# Fitting a nanobody around a loop aspartate

An aspartate, charged amid largely nonpolar loop residues, marks the site considered here on a putative peptidoglycan binding domain-containing protein from Eubacteriales. The binder is a nanobody, and numbering runs sequentially along each chain. All structures are predictions, and every effect on binding is computed from them rather than measured.

Target sequence: MVCRRRILRIGNWGDDVAILQNTLASLDYYTGPIDGIFGPLTRQAVMRLQADNGLVPDGIVGPLTYNVIDQLVP

Starting nanobody: EVQLVESGGRLVRTGGSLRLSCAASGRLFDDITFGWFRQAPGKEREVVAAIEWSSDSAWHADFVKGRFTISRDNAKNTVYLQMNSLKPEDTAVYYCAARLLDPDDRETDYWGQGTQVTVSS

In silico complex, binder last:
Amino acid sequence: MVCRRRILRIGNWGDDVAILQNTLASLDYYTGPIDGIFGPLTRQAVMRLQADNGLVPDGIVGPLTYNVIDQLVP
Amino acid sequence: EVQLVESGGRLVRTGGSLRLSCAASGRLFDDITFGWFRQAPGKEREVVAAIEWSSDSAWHADFVKGRFTISRDNAKNTVYLQMNSLKPEDTAVYYCAARLLDPDDRETDYWGQGTQVTVSS
């Protein structure tokens, strides 16, 4: 059984957003606070990651973006 | 299902201008983001610009900033890429793409067939 990760976008908050922010920071995309709040800086970091990896940069972390992140972080 | 058809690609000389069009048909939800991508010979496909269908939010890659502008006409279900100050390195096949996130959280990408832009010296 595979648990689906929540789709994350601006306005979301929680531990999964903090994990995302940590991951984006480790990949050198995010420079803001690890506060678990998906704000404009988190969205901008997601968009840059998406663009670098050939995805439409919509700033939303869905299955396609999670797949890219999983491939970049073992 | 969404279908995307690009048009407007042609041969232009350095310094010229060109506008690409992407006609979209099918079920268009408010949570659609459109993008322009390009792929030059021997290079990986790269994102050029993106625009949200339901807001004024547009994004442009740094290498085209100030030269290319993405826009949309919701009445015509069409996304545009205005390309000015063209350089030979802009030569590529340009693709329109759409990211659809439907109400049951299914994330789907749709791609057009591509349109060739060639910039001569």

The aspartate is target D58. In the starting complex, CDR3 residue R99 forms a salt bridge with it, CDR1 residue T33 rests against it, and CDR3 residue E107 brings a like charge close while gripping target G62, P63 and L64. The binder's framework residues F37 and V47, with A50 and W59 of CDR2, cover the target loop from G54 to P57 and the adjoining helix. Further salt bridges join binder D31 to target R9 and binder E52 to target R43.

Each design is made from the current lead, the best design up to that point.

## The central loop and the flanking arginines

The first design makes the CDR3 replacements R99N/L101I, and computed binding goes up. N99 gives up the salt bridge to target D58 but stays against target V56. I101 keeps the leucine's contact with target I7 and also reaches target I60. Better nonpolar packing may outweigh the lost charge pair, although neither replacement is tested alone. Both are carried forward.

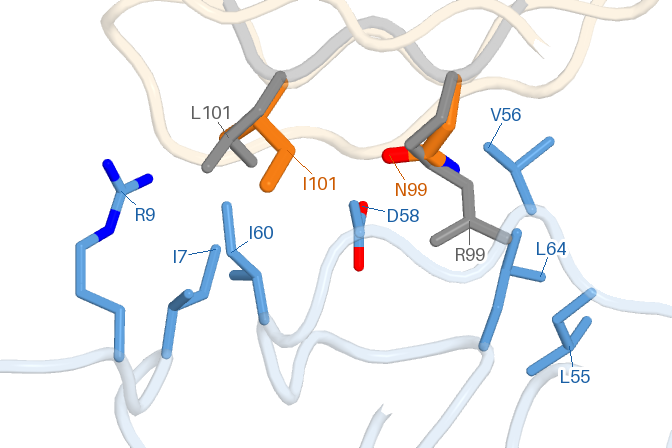
R99N/L101I beside target I7, V56, D58 and I60, with old side chains in gray, new ones in orange and target residues in blue. These views use one predicted model apiece and draw its polar contacts as dashes; the description keeps to bonds found in a majority of the models.

With D31E/S57R, in CDR1 and CDR2, predicted binding is far weaker. In the lead, D31 pairs with target R9 and S57 grazes target R43. The variant cannot be placed reliably, so its contacts are unknown. An arginine beside target R43 could be repelled, and the longer glutamate might pair less well with target R9. The lead is unchanged.

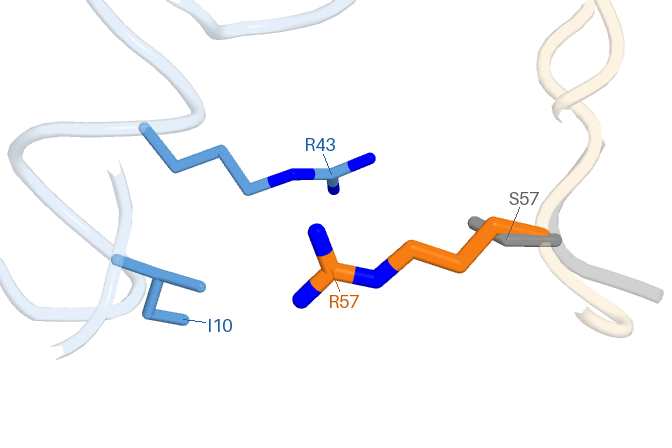
S57R near target I10 and R43, with the variant laid onto the earlier design's pose.

E52L/S57Y/D109V is predicted to boost binding. In CDR2, L52 trades the salt bridge with target R43 for light contact, while Y57 lies against target R43 and M47, whose long side chains suit an aromatic ring. In CDR3, V109 touches target L64 less than the aspartate did, and the unchanged N99 gains a hydrogen bond to target D58. Shedding negative charge near that aspartate may also help, but the credit cannot be divided. This design becomes the current lead.

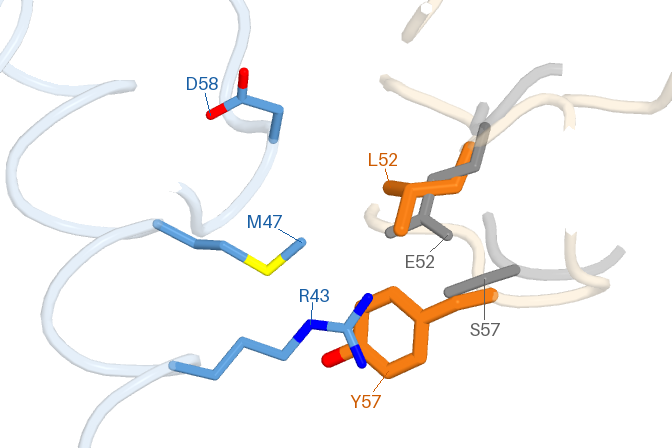
E52L/S57Y with target R43, M47 and D58.

The design T33F/A50Y/A97Y, with one replacement in each CDR, is expected to be a much weaker binder and is set aside. The original small residues face the central loop: T33 meets target V56 and D58, A50 meets target P57, and A97 skims target V56. No dependable complex emerges for the variant, plausibly because aromatic rings need more room than this close fit allows.

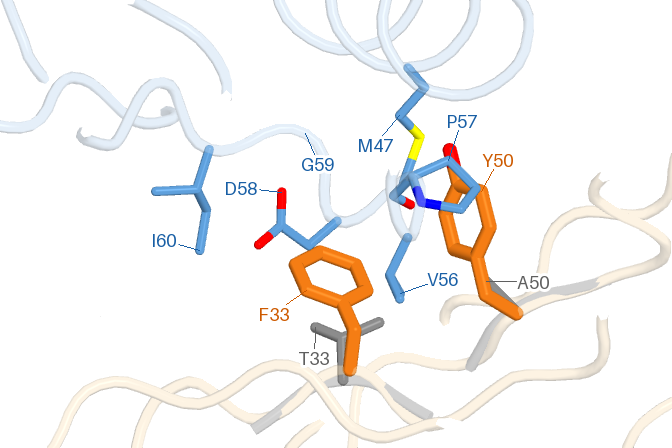
T33F/A50Y superimposed on the earlier design's pose, near target V56, P57 and D58.

For L52E/N99F, computed binding goes down sharply, and the lead stands. The new arrangement is too uncertain to read, but phenylalanine cannot supply the side-chain hydrogen bond that N99 gives target D58. Glutamate also returns a negative charge to that neighborhood. Since earlier leads accommodate E52, suspicion falls on the ring or on the combination.

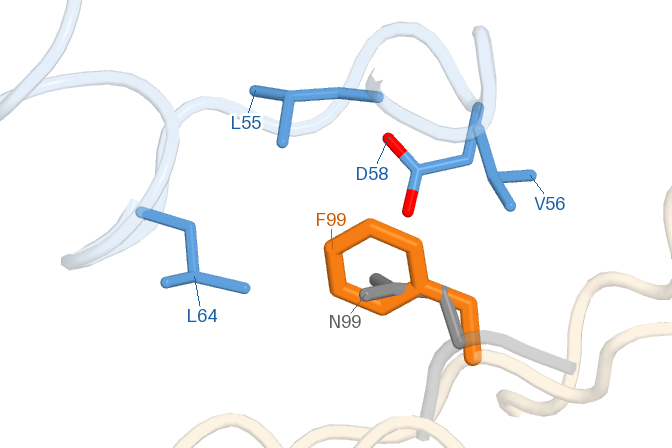
N99F among target L55, V56, D58 and L64.

## The rim and the helix facing CDR2

Predicted binding is stronger with F29S/D105G. Position 29 in CDR1 has no lasting contact with the target before or after. In CDR3, D105 lies against target I7, whereas G105 only brushes target I7 and P63. Elsewhere, binder Y57 gains a hydrogen bond to target Q44, and binder E107 loses its contact with target G62. The local contacts do not explain the gain, though the loops may settle differently. Both replacements join the current lead.

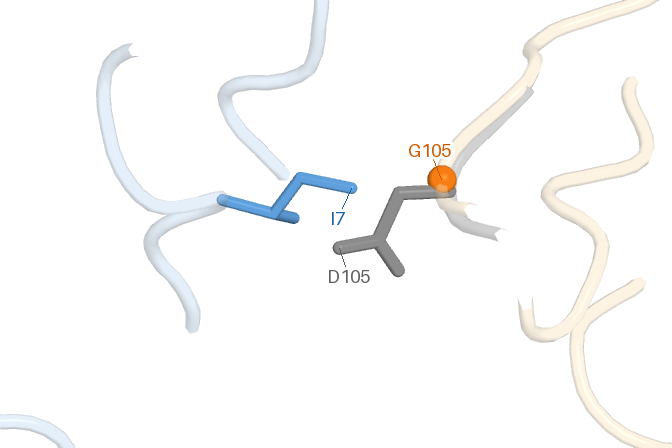
D105G next to target I7.

L52F/Y57W/N99L is predicted to diminish binding greatly and is not kept. Packing changes little: F52 rests on target D58 as L52 now does, W57 still covers target R43 and M47, and L99 still meets target V56. What disappears is hydrogen bonding, from binder position 57 to target Q44 and from position 99 to target D58. This suggests that nonpolar bulk is a poor substitute for well-placed polar groups here.

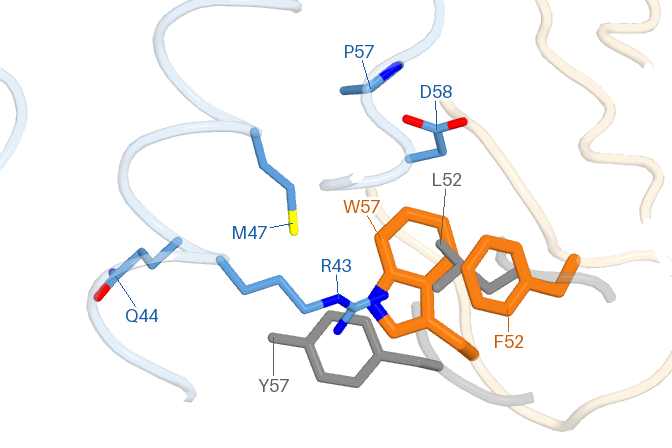
L52F/Y57W with target R43, Q44, M47 and D58.

S29D/V109D sends computed binding steeply down, leaving the lead as it is. Binder S29 has no steady partner and V109 only grazes target L64, so the old contacts say little, and the variant has no trustworthy binding geometry. Added negative charge may be unfavorable, although D109 is tolerated in the earliest designs.

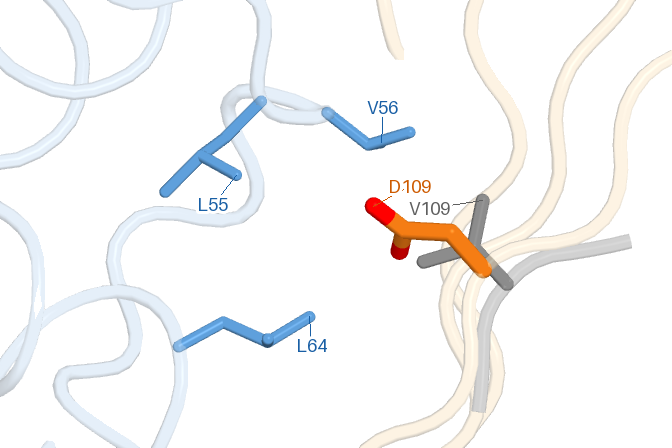
V109D near target L55, V56 and L64.

With L52E/N99E, the nanobody is expected to be a far weaker binder. Both positions touch target D58 in the lead, L52 by packing and N99 by a hydrogen bond. The prediction settles on no convincing complex, but repulsion is a reasonable inference: the glutamates would flank an aspartate that already has binder E107 nearby. Neither is retained.

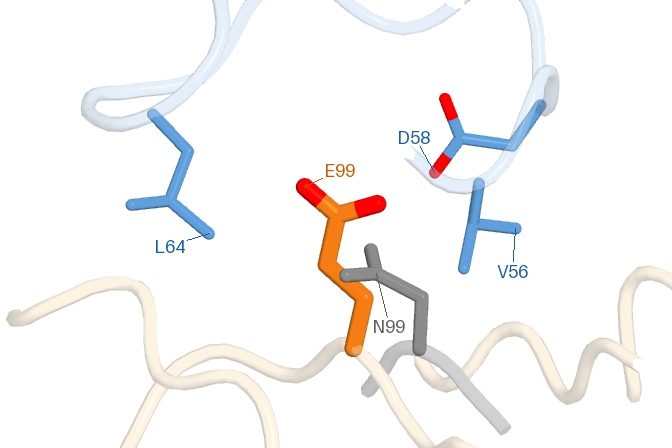
N99E beside target V56, D58 and L64.

The replacements D31R/Y57D/I101V make predicted binding much weaker and are discarded. R31 turns a salt bridge with target R9 into a meeting of positive charges. D57 pairs with target R43 but gives up the tyrosine's packing and its hydrogen bond to target Q44. The shorter V101 touches target I7 instead of I60, and binder L52 loses contact with target D58. The charge reversal is a likely contributor, though it is not isolated.

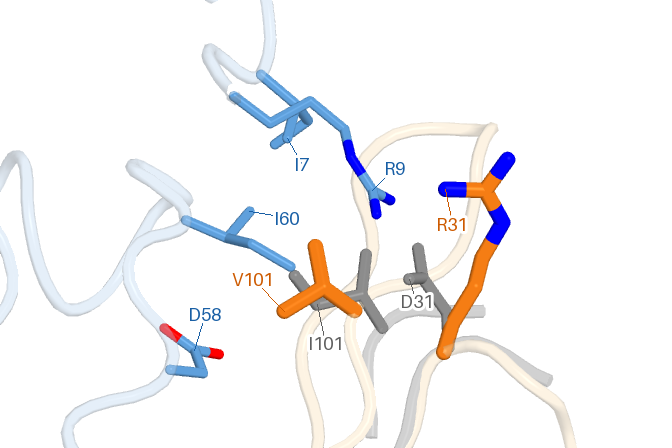
D31R/I101V with target I7, R9, D58 and I60.

For L52Y/Y57D, computed binding is about the same. D57 again exchanges the ring's contacts for a salt bridge to target R43. Now, however, Y52 lies against target R43 and D58, hydrogen bonding to the arginine and to the aspartate's backbone, and binder E107 regains target G62. The new tyrosine appears to make up for the old one, offering another way to engage this helix. With no advantage shown, the current lead stays.

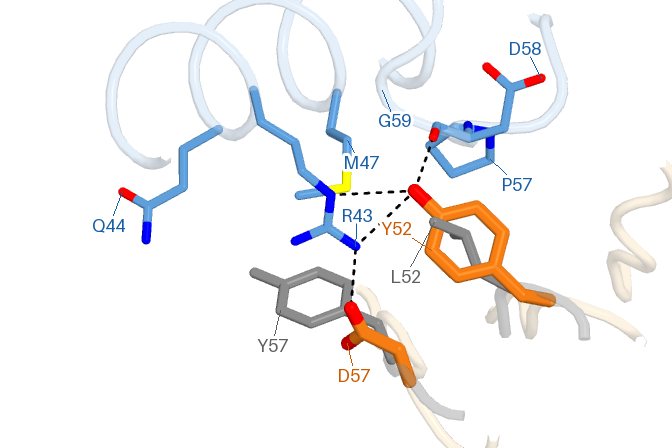
L52Y/Y57D among target R43, Q44, M47 and D58.

## Side chains around target P57, D58 and I60

The CDR3 design N99S/D104E is expected to be a weaker binder and is passed over. S99 remains against target V56 but makes no hydrogen bond to target D58, probably because serine is too short. E104 forms a backbone hydrogen bond with target R4, which D104 hardly reaches, and binder E107 picks up target G62. These peripheral gains seem not to repay the central loss.

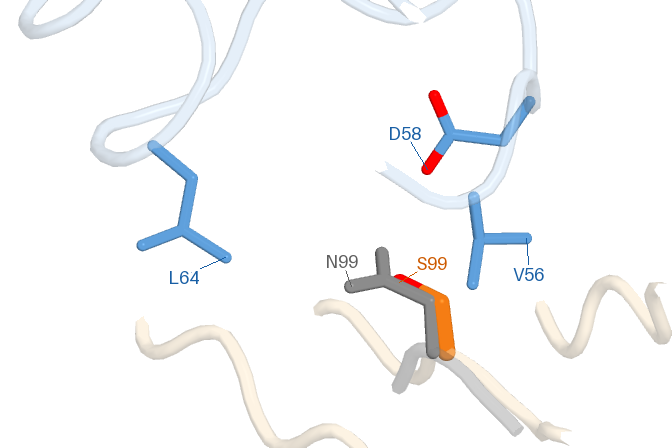
N99S with target V56, D58 and L64.

With L52R/I101L, computed binding goes down, so the lead holds. R52 abandons the leucine's packing against target D58 and places its charge near target R9. L101 contacts target I7 rather than I60, and binder Y57 loses its hydrogen bond to target Q44. An arginine might look like a natural partner for the aspartate, but here it seems to meet repulsion instead.

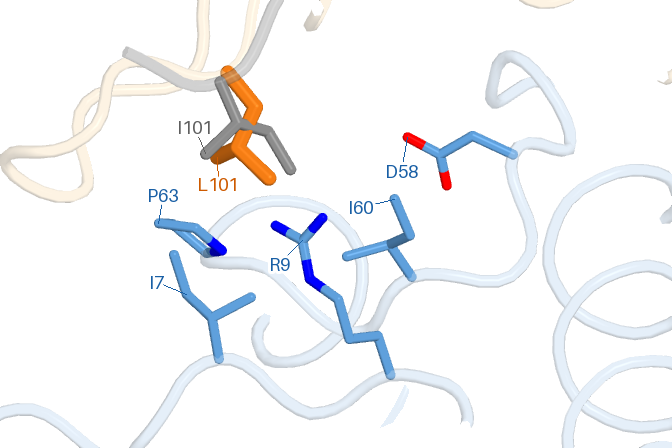
I101L near target I7, R9, I60 and P63.

Predicted binding is far weaker for the CDR2 pair A50V/L52N, which is dropped. V50 still sits on target P57, but N52 leaves target D58 and finds no consistent partner. Although binder E107 gains target G62, binder Y57 loses its bond to target Q44 and binder W59 parts from target A51. The branched valine may push CDR2 away from the helix, or the missing leucine may leave it less supported.

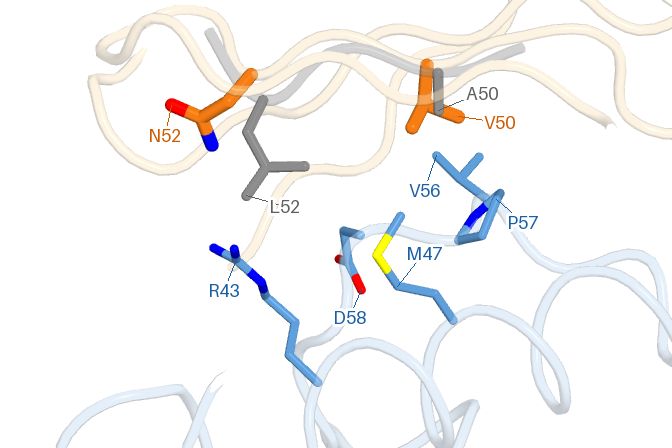
A50V/L52N beside target R43, M47, P57 and D58.

## The helices on either side of the loop

T33W/E107F, in CDR1 and CDR3, is predicted to diminish binding severely and is not adopted. In the lead, T33 fits against target V56 and D58, while E107 packs against target P63 and L64 and hydrogen bonds to the latter's backbone. The variant's placement is unresolved. Phenylalanine removes a like charge near target D58 but cannot make that hydrogen bond, and tryptophan may crowd the central loop.

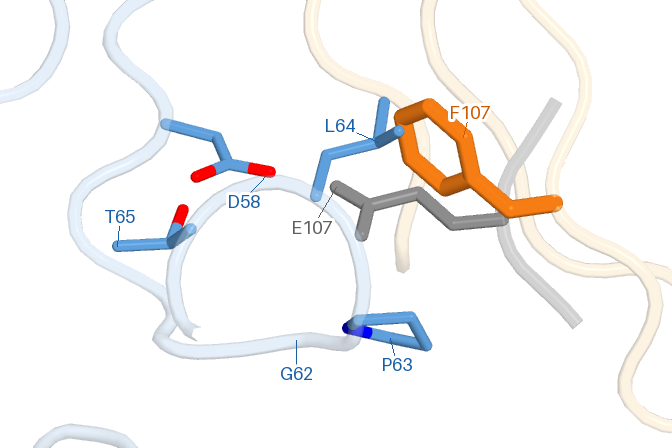
E107F overlaid on the earlier design's pose, near target D58, G62, P63 and L64.

With F34G/Y57F/V109T, predicted binding is weaker, and the lead is retained. F57 preserves the packing against target R43 and M47 but lacks the hydroxyl that bonds to target Q44. G34 in CDR1, like the phenylalanine before it, scarcely meets target V56, and T109 only skims target V56 and L64. The lost hydrogen bond is the visible cost, though glycine could also loosen the nanobody's own structure.

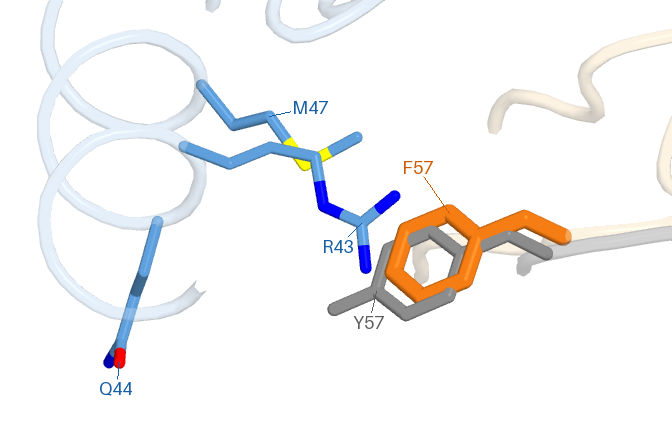
Y57F with target R43, Q44 and M47.

## The whole interface

The best design overall is the lead established by F29S/D105G, carrying F29S/E52L/S57Y/R99N/L101I/D105G/D109V in all. Its predicted binding is far stronger than that of the starting nanobody, and its interface is modelled with confidence.

Final nanobody: EVQLVESGGRLVRTGGSLRLSCAASGRLSDDITFGWFRQAPGKEREVVAAILWSSDYAWHADFVKGRFTISRDNAKNTVYLQMNSLKPEDTAVYYCAANLIDPDGRETVYWGQGTQVTVSS

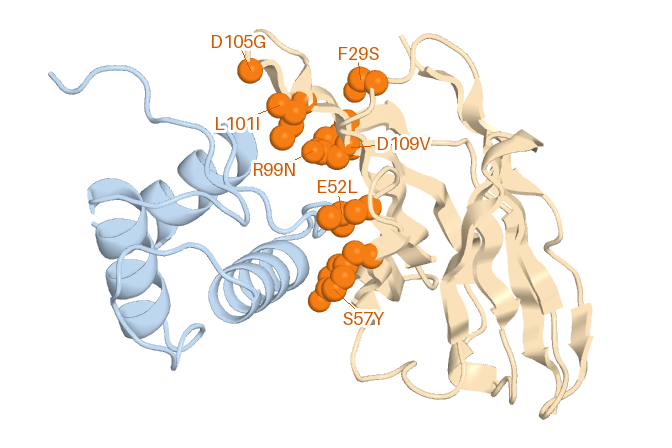
The final complex, with the target in pale blue, the binder in pale orange and side chains that differ from the start as orange spheres.

The predictions favor a close, mostly uncharged fit around target V56, P57 and D58. Binder T33 and A50 stay small, F37, V47 and W59 supply nonpolar cover, L52 packs against the aspartate, and N99 hydrogen bonds to it. At the helix bearing target R43, Q44 and M47, they favor a tyrosine at binder position 57, which offers both a ring and a hydroxyl; binder Y52 with D57 does about as well. Around the edge, binder D31 answers target R9, I101 reaches target I60, and E107 holds the backbone of target L64.

Because the replacements come in groups, these preferences remain inferences. They argue against aromatic bulk at binder positions 33 and 50, positive charge facing target R9 or R43, acids clustered around target D58, and replacements that surrender the hydrogen bonds of N99, Y57 or E107 without comparable contacts in return.